The binder starts out covering a helical surface of a RING-type domain-containing protein from Triticinae, where a few hydrophobic side chains lie among many charged ones. It is a 75-residue minibinder of two helices joined by a loop.

Target sequence: MDSVDQDRLEDEAMIETRRRWRWSQEQIDEFLRERTRDREELRQELAAELRERESMEYERRHRDRASGPAMLDLFIPSVGETREQTCGVCLEDFLEGGKKLRRMPCYHSFHQRCIFDWLRFNRRCPVCRFAITSVEEQRALDRAKAEAPATCGDRSEPAKRPRQNPATD

Starting binder: MTEKEREQDLLVLKIEYRDLKRKMNREYKRMFKKIIKFEPGSKEMKEIQENYDKFRKKNEKKLKNIEKMIKEKEQ

Co-folded model of the target and the binder:
Amino acid sequence: MDSVDQDRLEDEAMIETRRRWRWSQEQIDEFLRERTRDREELRQELAAELRERESMEYERRHRDRASGPAMLDLFIPSVGETREQTCGVCLEDFLEGGKKLRRMPCYHSFHQRCIFDWLRFNRRCPVCRFAITSVEEQRALDRAKAEAPATCGDRSEPAKRPRQNPATD
Amino acid sequence: MTEKEREQDLLVLKIEYRDLKRKMNREYKRMFKKIIKFEPGSKEMKEIQENYDKFRKKNEKKLKNIEKMIKEKEQ
Repeated sequence: MDSVDQDRLEDEAMIETRRRWRWSQEQIDEFLRERTRDREELRQELAAELRERESMEYERRHRDRASGPAMLDLFIPSVGETREQTCGVCLEDFLEGGKKLRRMPCYHSFHQRCIFDWLRFNRRCPVCRFAITSVEEQRALDRAKAEAPATCGDRSEPAKRPRQNPATD
Repeated sequence: MTEKEREQDLLVLKIEYRDLKRKMNREYKRMFKKIIKFEPGSKEMKEIQENYDKFRKKNEKKLKNIEKMIKEKEQ
């Protein structure tokens, strides 16, 4: 039962009841205009709440995605170096001279495009669920490095890092 | 007045009660979201509270009247 059909049935019942209560047509018309306005306001508020919930769920999913540095650090095996002969994402064979491969730290290998598309939404290996560094974890690591004491007594290791913009919070 | 008419009146009154209660809850939430943007005691905060209080008092009277009509029909 859709809500539009329910609203119509309720309005018809209210009109019939108001006529038994001897309301004028003008009174009934004003009553219905107010109900229509109230429904439109409710519909707009529910739609806004749904959009907000979807936005929060989208952000929650993206907190668990793999970081760019972690993805780029993945080992690039040759076809002869892989333990399996097919990509666990697309189920196609690994071919010499073909698509570039990437190996997760758990030693499962995939076509680069397949595993990168996966890791943008899920930091865990599709086969065994081994996790690499997430975006959120990477931000915490970067913040910790930026806050490390500059006085180390020996060489100035931070001289190269982190010359970062200070707005990365 | 027939039994069918009394049952129809009760259905309509209960729907109106439900709808009015929902409207009052929505306006309370809307008022709260507006108020937290202003400092306590500000002119804007007082104006928002006064407008909400007028709305609340008017509709609480409507709710009580609907409740009375429902109780009368259930007797």

Binder helix 1 runs past the target's M14, R18 and W21 toward its acidic E34, D38 and E45. Structures and outcomes here are all computed, with each verdict resting on a predicted interface rather than an experiment. Every trial is compared with the baseline, the best design so far.

## Trial 1: Along helix 1

Together, I15L, E16D and K23M are predicted to strengthen binding and become the baseline. L15 still packs against target E10 and M14. The shorter D16 keeps the salt bridge to target R18 but leaves M14 and F31, while M23 gives up bridges to target E34 and D38. The binder shifts, bringing V12 against target W21, which may offset these losses.

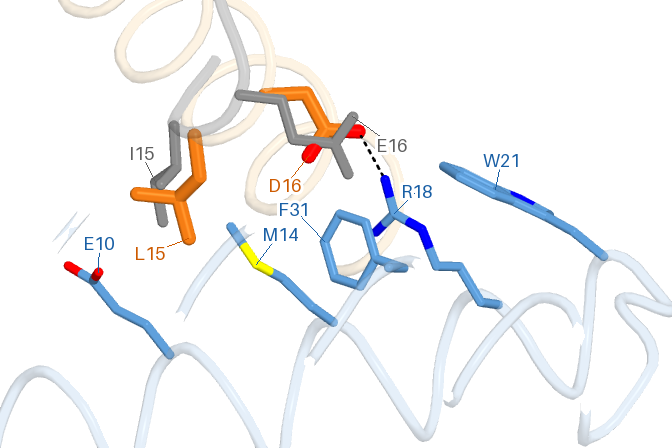
E16D and I15L, old side chains gray and new ones orange, with target E10, M14, R18, W21 and F31 in blue. In every panel, a dashed line is a polar contact in that particular model; the discussion ignores those that don't recur across predictions.

## Trial 2: Position 30

R30N leaves the score essentially unchanged, so the baseline stands. The short, neutral asparagine loses arginine's salt bridge to target E41, and the pose shifts. That bridge appears dispensable here.

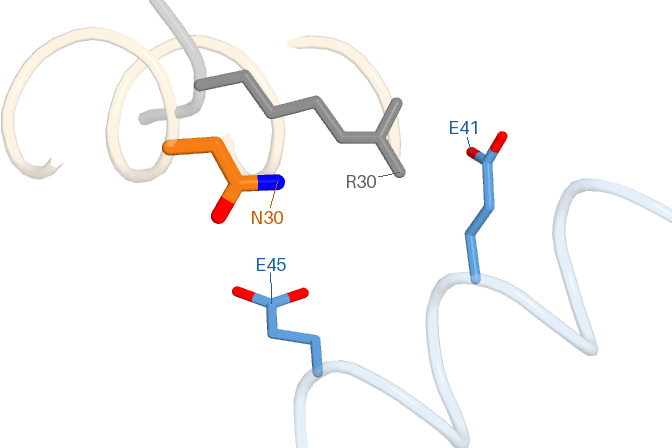
R30N with target E41 and E45.

## Trial 3: The start of helix 1

E5V, Q8N and L13K are predicted to be severely damaging and are discarded. In the baseline, E5 lies against target R20, Q8 hydrogen bonds to target T17 and R20, and L13 rests on target W21. The variant cannot be placed reliably. Putting a charge against the tryptophan is one plausible cause, though no mutation is isolated.

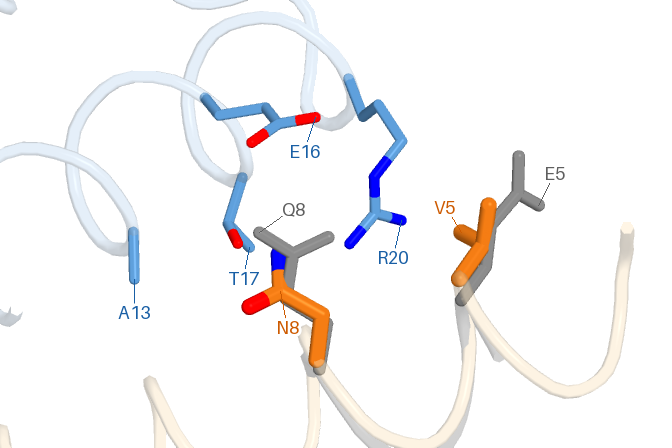
Q8N and E5V laid onto the baseline pose, with target A13, E16, T17 and R20.

## Trial 4: The end of helix 2

K73L outperforms the baseline in silico and is kept. Neither lysine nor leucine makes lasting contact with the target, so the effect is presumably indirect. In the shifted pose, binder N25 hydrogen bonds to target R113 and binder Y28 meets target R113 and C114, while salt bridges to target D38 and E45 are lost.

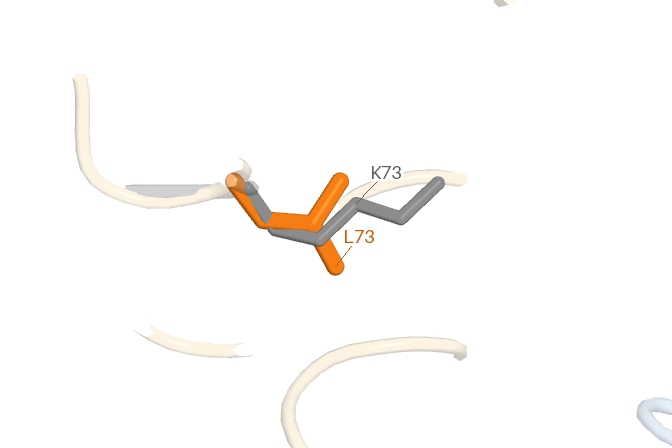
K73L, with the old binder laid onto the new pose.

## Trial 5: The loop and helix 2

F38T, G41N and D53K are predicted to be tolerated, with no gain to carry forward. T38 loses a glancing contact with target W118, and K53 stays against target L91. N41 preserves the backbone hydrogen bond with target P126 and adds one to the target's V127 backbone. Binder E39 loses its bridge to target R124, so gains and losses may cancel.

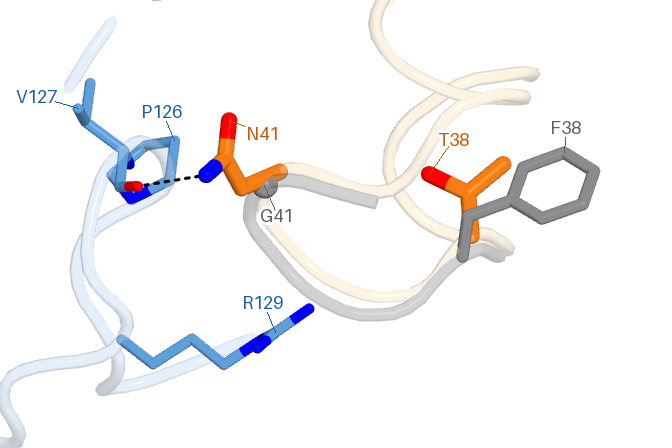
G41N and F38T with target P126, V127 and R129.

## Trial 6: Positions 30, 32 and 49

The combination R30E, F32K and Q49V is inferior by the score and is dropped. All three positions disengage: R30 from target E41 and E45, F32 from target D117, W118 and F121, and Q49 from target L91 and the G88 and V89 backbone. Each could contribute, since glutamate repels acids, lysine poorly replaces an aromatic ring, and valine's side chain cannot hydrogen bond.

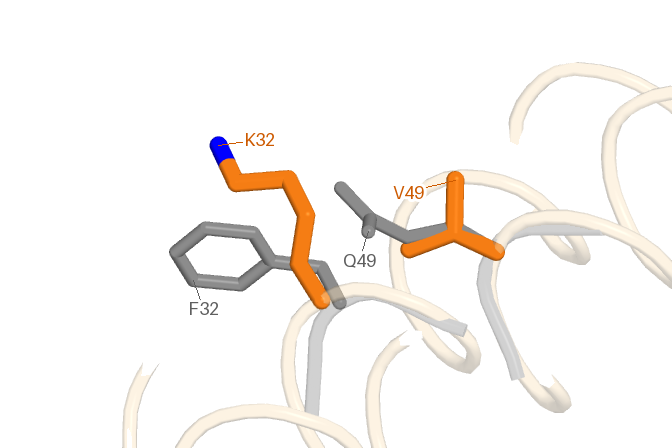
F32K and Q49V, with the old binder laid onto the new pose.

## Trial 7: Helix 1 and the loop

D16W, D19K, F32Q and P40E are predicted to weaken binding greatly, and the baseline stays. No dependable pose emerges, leaving only the old contacts to read. Binder D16 and D19 pair with target R18 and R35, while binder F32 and P40 pack around target W118. Removing complementary charges and nonpolar packing together is probably too disruptive.

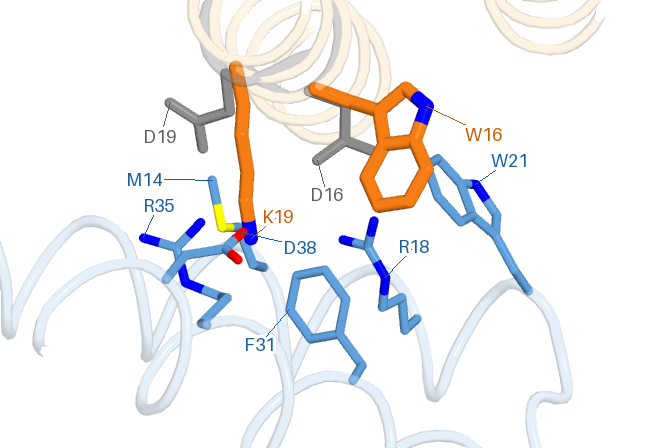
D19K and D16W laid onto the baseline pose, with target M14, R18, W21, F31, R35 and D38.

## Trial 8: Position 53

D53Y scores level with the baseline and is not retained. Tyrosine leans on target L91 as aspartate does, suggesting room for varied side chains. New contacts elsewhere, including binder K33 with target E52, bring no clear benefit.

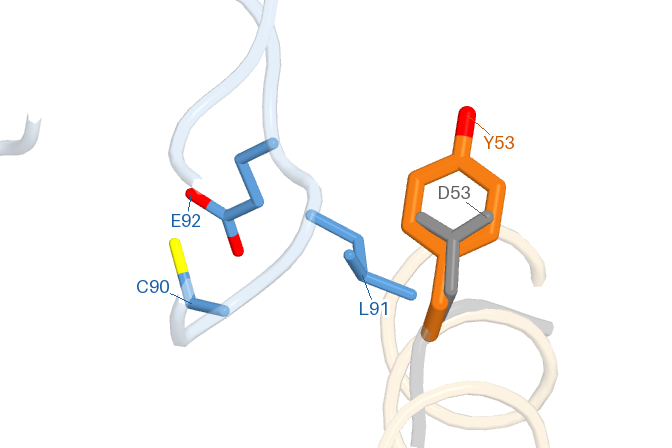
D53Y with target C90, L91 and E92.

## Trial 9: Positions 18, 36 and 45

With R18M, I36E and M45A, the design underperforms badly in silico and is set aside. M18 cannot keep the salt bridge to target E10. E36 loses isoleucine's packing against target W118 and F121, along with a backbone hydrogen bond to target R63, and A45 no longer reaches target W118 or P126. Uncovering this hydrophobic patch is a likely contributor.

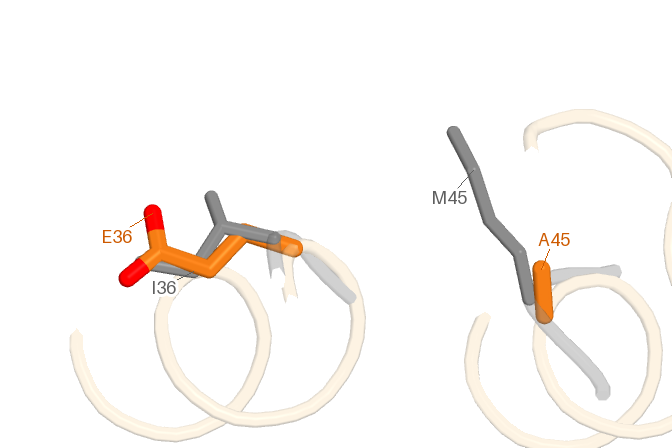
I36E and M45A, with the old binder laid onto the new pose.

## Trial 10: Lysines and a glutamine

R6K, M45Q, D53K and R56K make little difference to the score, and none is kept. Position 6 remains off the interface, while K53 and K56 preserve packing with target L91 and E92. Q45 trades methionine's packing on target W118 and P126 for a hydrogen bond to the P126 backbone, which may compensate.

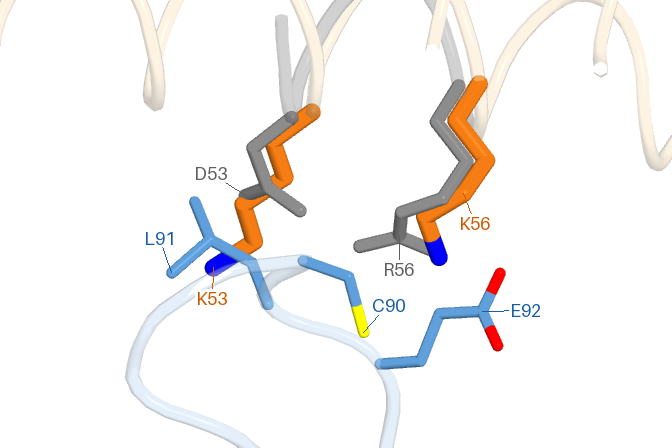
R56K and D53K with target C90, L91 and E92.

## Trial 11: Positions 16, 23 and 53

D16E, M23K and D53A are predicted to be advantageous and form the new baseline. The first two restore starting residues. The longer E16 reaches target M14 while still pairing with R18, and K23 regains its bridges to target E34 and D38. A53 maintains contact with target L91. The recovered interactions plausibly help, but their share cannot be separated from alanine's.

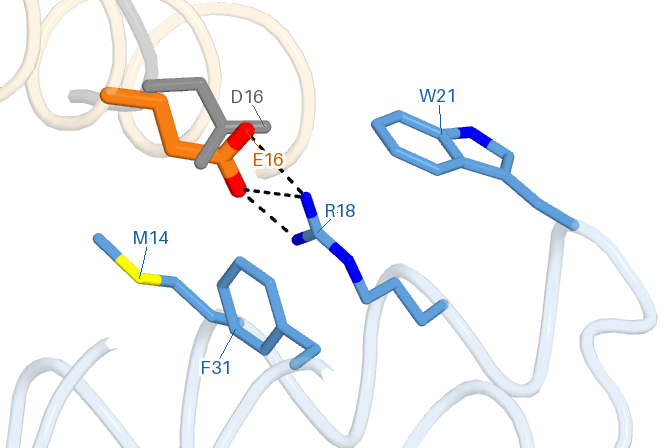
D16E with target M14, R18, W21 and F31.

## Trial 12: Beside the tryptophans

L13M, I35Y and M69V underperform in silico and are left behind. M13 still meets target W21, but the shorter V69 does not. Y35 keeps target W118 and adds V89, while the binder loop loses contacts with target R124, P126 and R129. The bulkier ring may be displacing that loop.

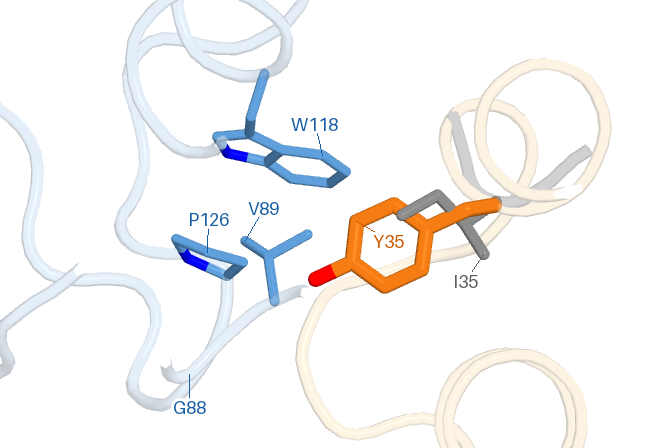
I35Y with target G88, V89, W118 and P126.

## Trial 13: Position 52

Y52H is neutral by the score, leaving the baseline in place. Tyrosine packs against target C90, whereas the smaller histidine only grazes it, so this packing seems to matter little.

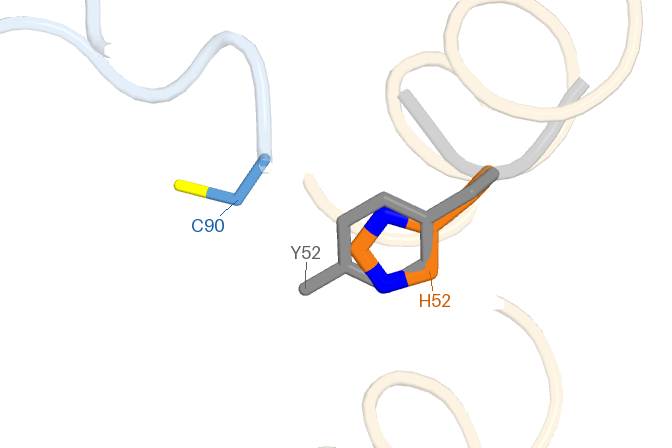
Y52H with target C90.

## Trial 14: Positions 13, 28 and 50

L13I, Y28Q and E50D are predicted to weaken binding and are rejected. I13 still contacts target W21, and position 50 skims target L91 as before. Q28, however, loses tyrosine's packing with target R113 and C114 and its hydrogen bond to D117. That makes the missing ring the leading suspect.

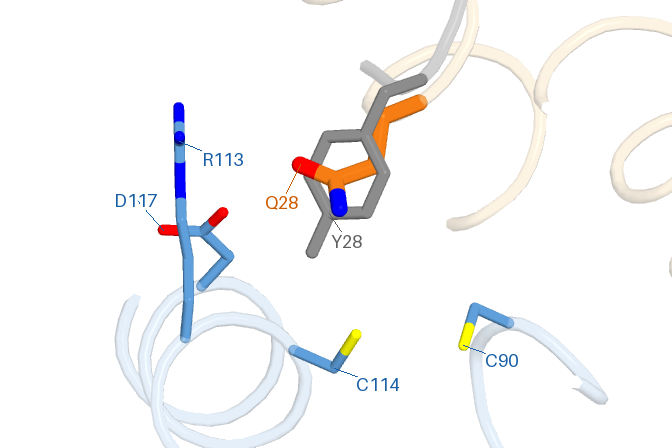
Y28Q with target C90, R113, C114 and D117.

## Trial 15: Along helix 2

The variant with Y52H, R56A, E60K and M69Q is superior by the score and becomes the baseline. H52 touches target C90 and hydrogen bonds to E92. A56 stays against target E92 but loses arginine's hydrogen bond to the C90 backbone, and Q69 leaves target W21. K60 replaces an acid close to target E92. Since Y52H alone was neutral, relief of that repulsion is an attractive but unproven explanation.

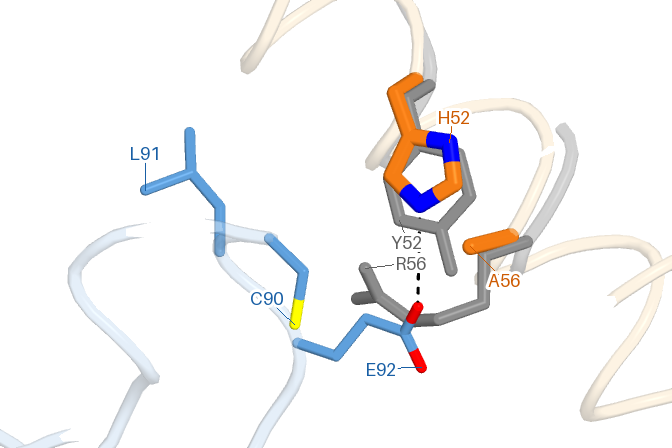
R56A and Y52H with target C90, L91 and E92.

## Trial 16: Position 32

F32L is predicted to be tolerated, though the baseline keeps phenylalanine. Leucine holds on to target D117 but loses W118 and F121, while binder Y28 gains packing on target D117. An aromatic ring is apparently not essential at position 32.

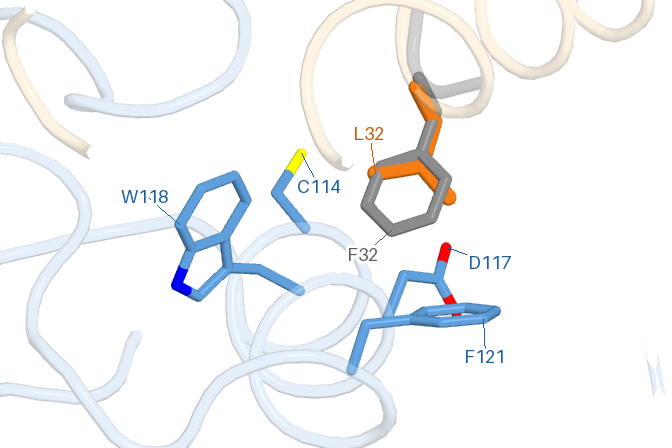
F32L with target C114, D117, W118 and F121.

## Trial 17: Positions 30 to 32 and 53

R30Y, M31V, F32Y and A53S are far inferior by the score and are not adopted. Y30 loses the bridge to target E45, V31 leaves target C90 and only brushes V89, and S53 scarcely reaches target L91. Y32 moves from target D117, W118 and F121 to V89 and C114. Binder N25 and Y28 also lose hydrogen bonds, suggesting that the whole patch is disturbed.

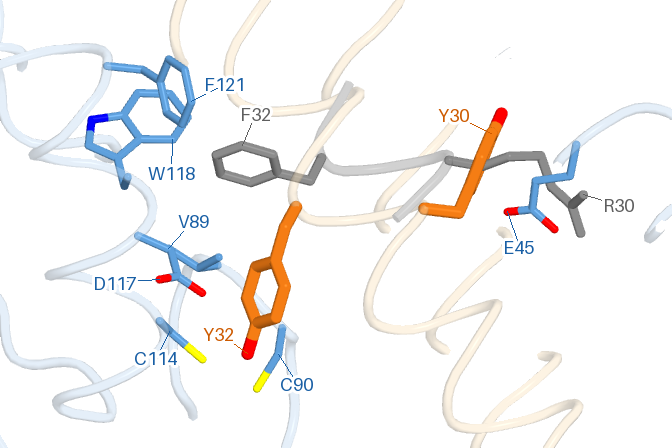
F32Y and R30Y with target E45, V89, C90, C114, D117, W118 and F121.

## What the predictions favor

The best design comes from trial 15 and far outperforms the start in silico, with a confidently predicted interface. It carries I15L, Y52H, D53A, R56A, E60K, M69Q and K73L.

Final binder: MTEKEREQDLLVLKLEYRDLKRKMNREYKRMFKKIIKFEPGSKEMKEIQENHAKFAKKNKKKLKNIEKQIKELEQ

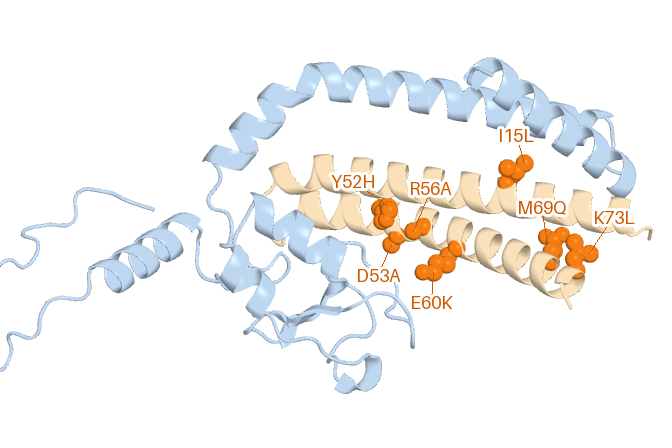
The final complex, target pale blue and binder pale orange, with side chains that differ from the start as orange spheres.

The predictions favor a binder that spans two surfaces. On the target's early helices, nonpolar binder residues 12, 13 and 15 cover M14 and W21. Binder acids at 9, 16 and 19 face arginines, and bases at 18, 23 and 26 face acids.

Around target W118, the favored binder has tyrosine at 28, phenylalanine or leucine at 32, isoleucines at 35 and 36, and proline at 40, with methionine or glutamine at 45. Binder Q49 hydrogen bonds to the target's loop backbone, position 53 accepts varied side chains, and position 60 may be better without an acid beside target E92.

The predictions argue against charges at binder positions 13, 32 and 36, extra bulk at 35, and loss of the ring at 28, although each of these warnings comes from mutations made in combination.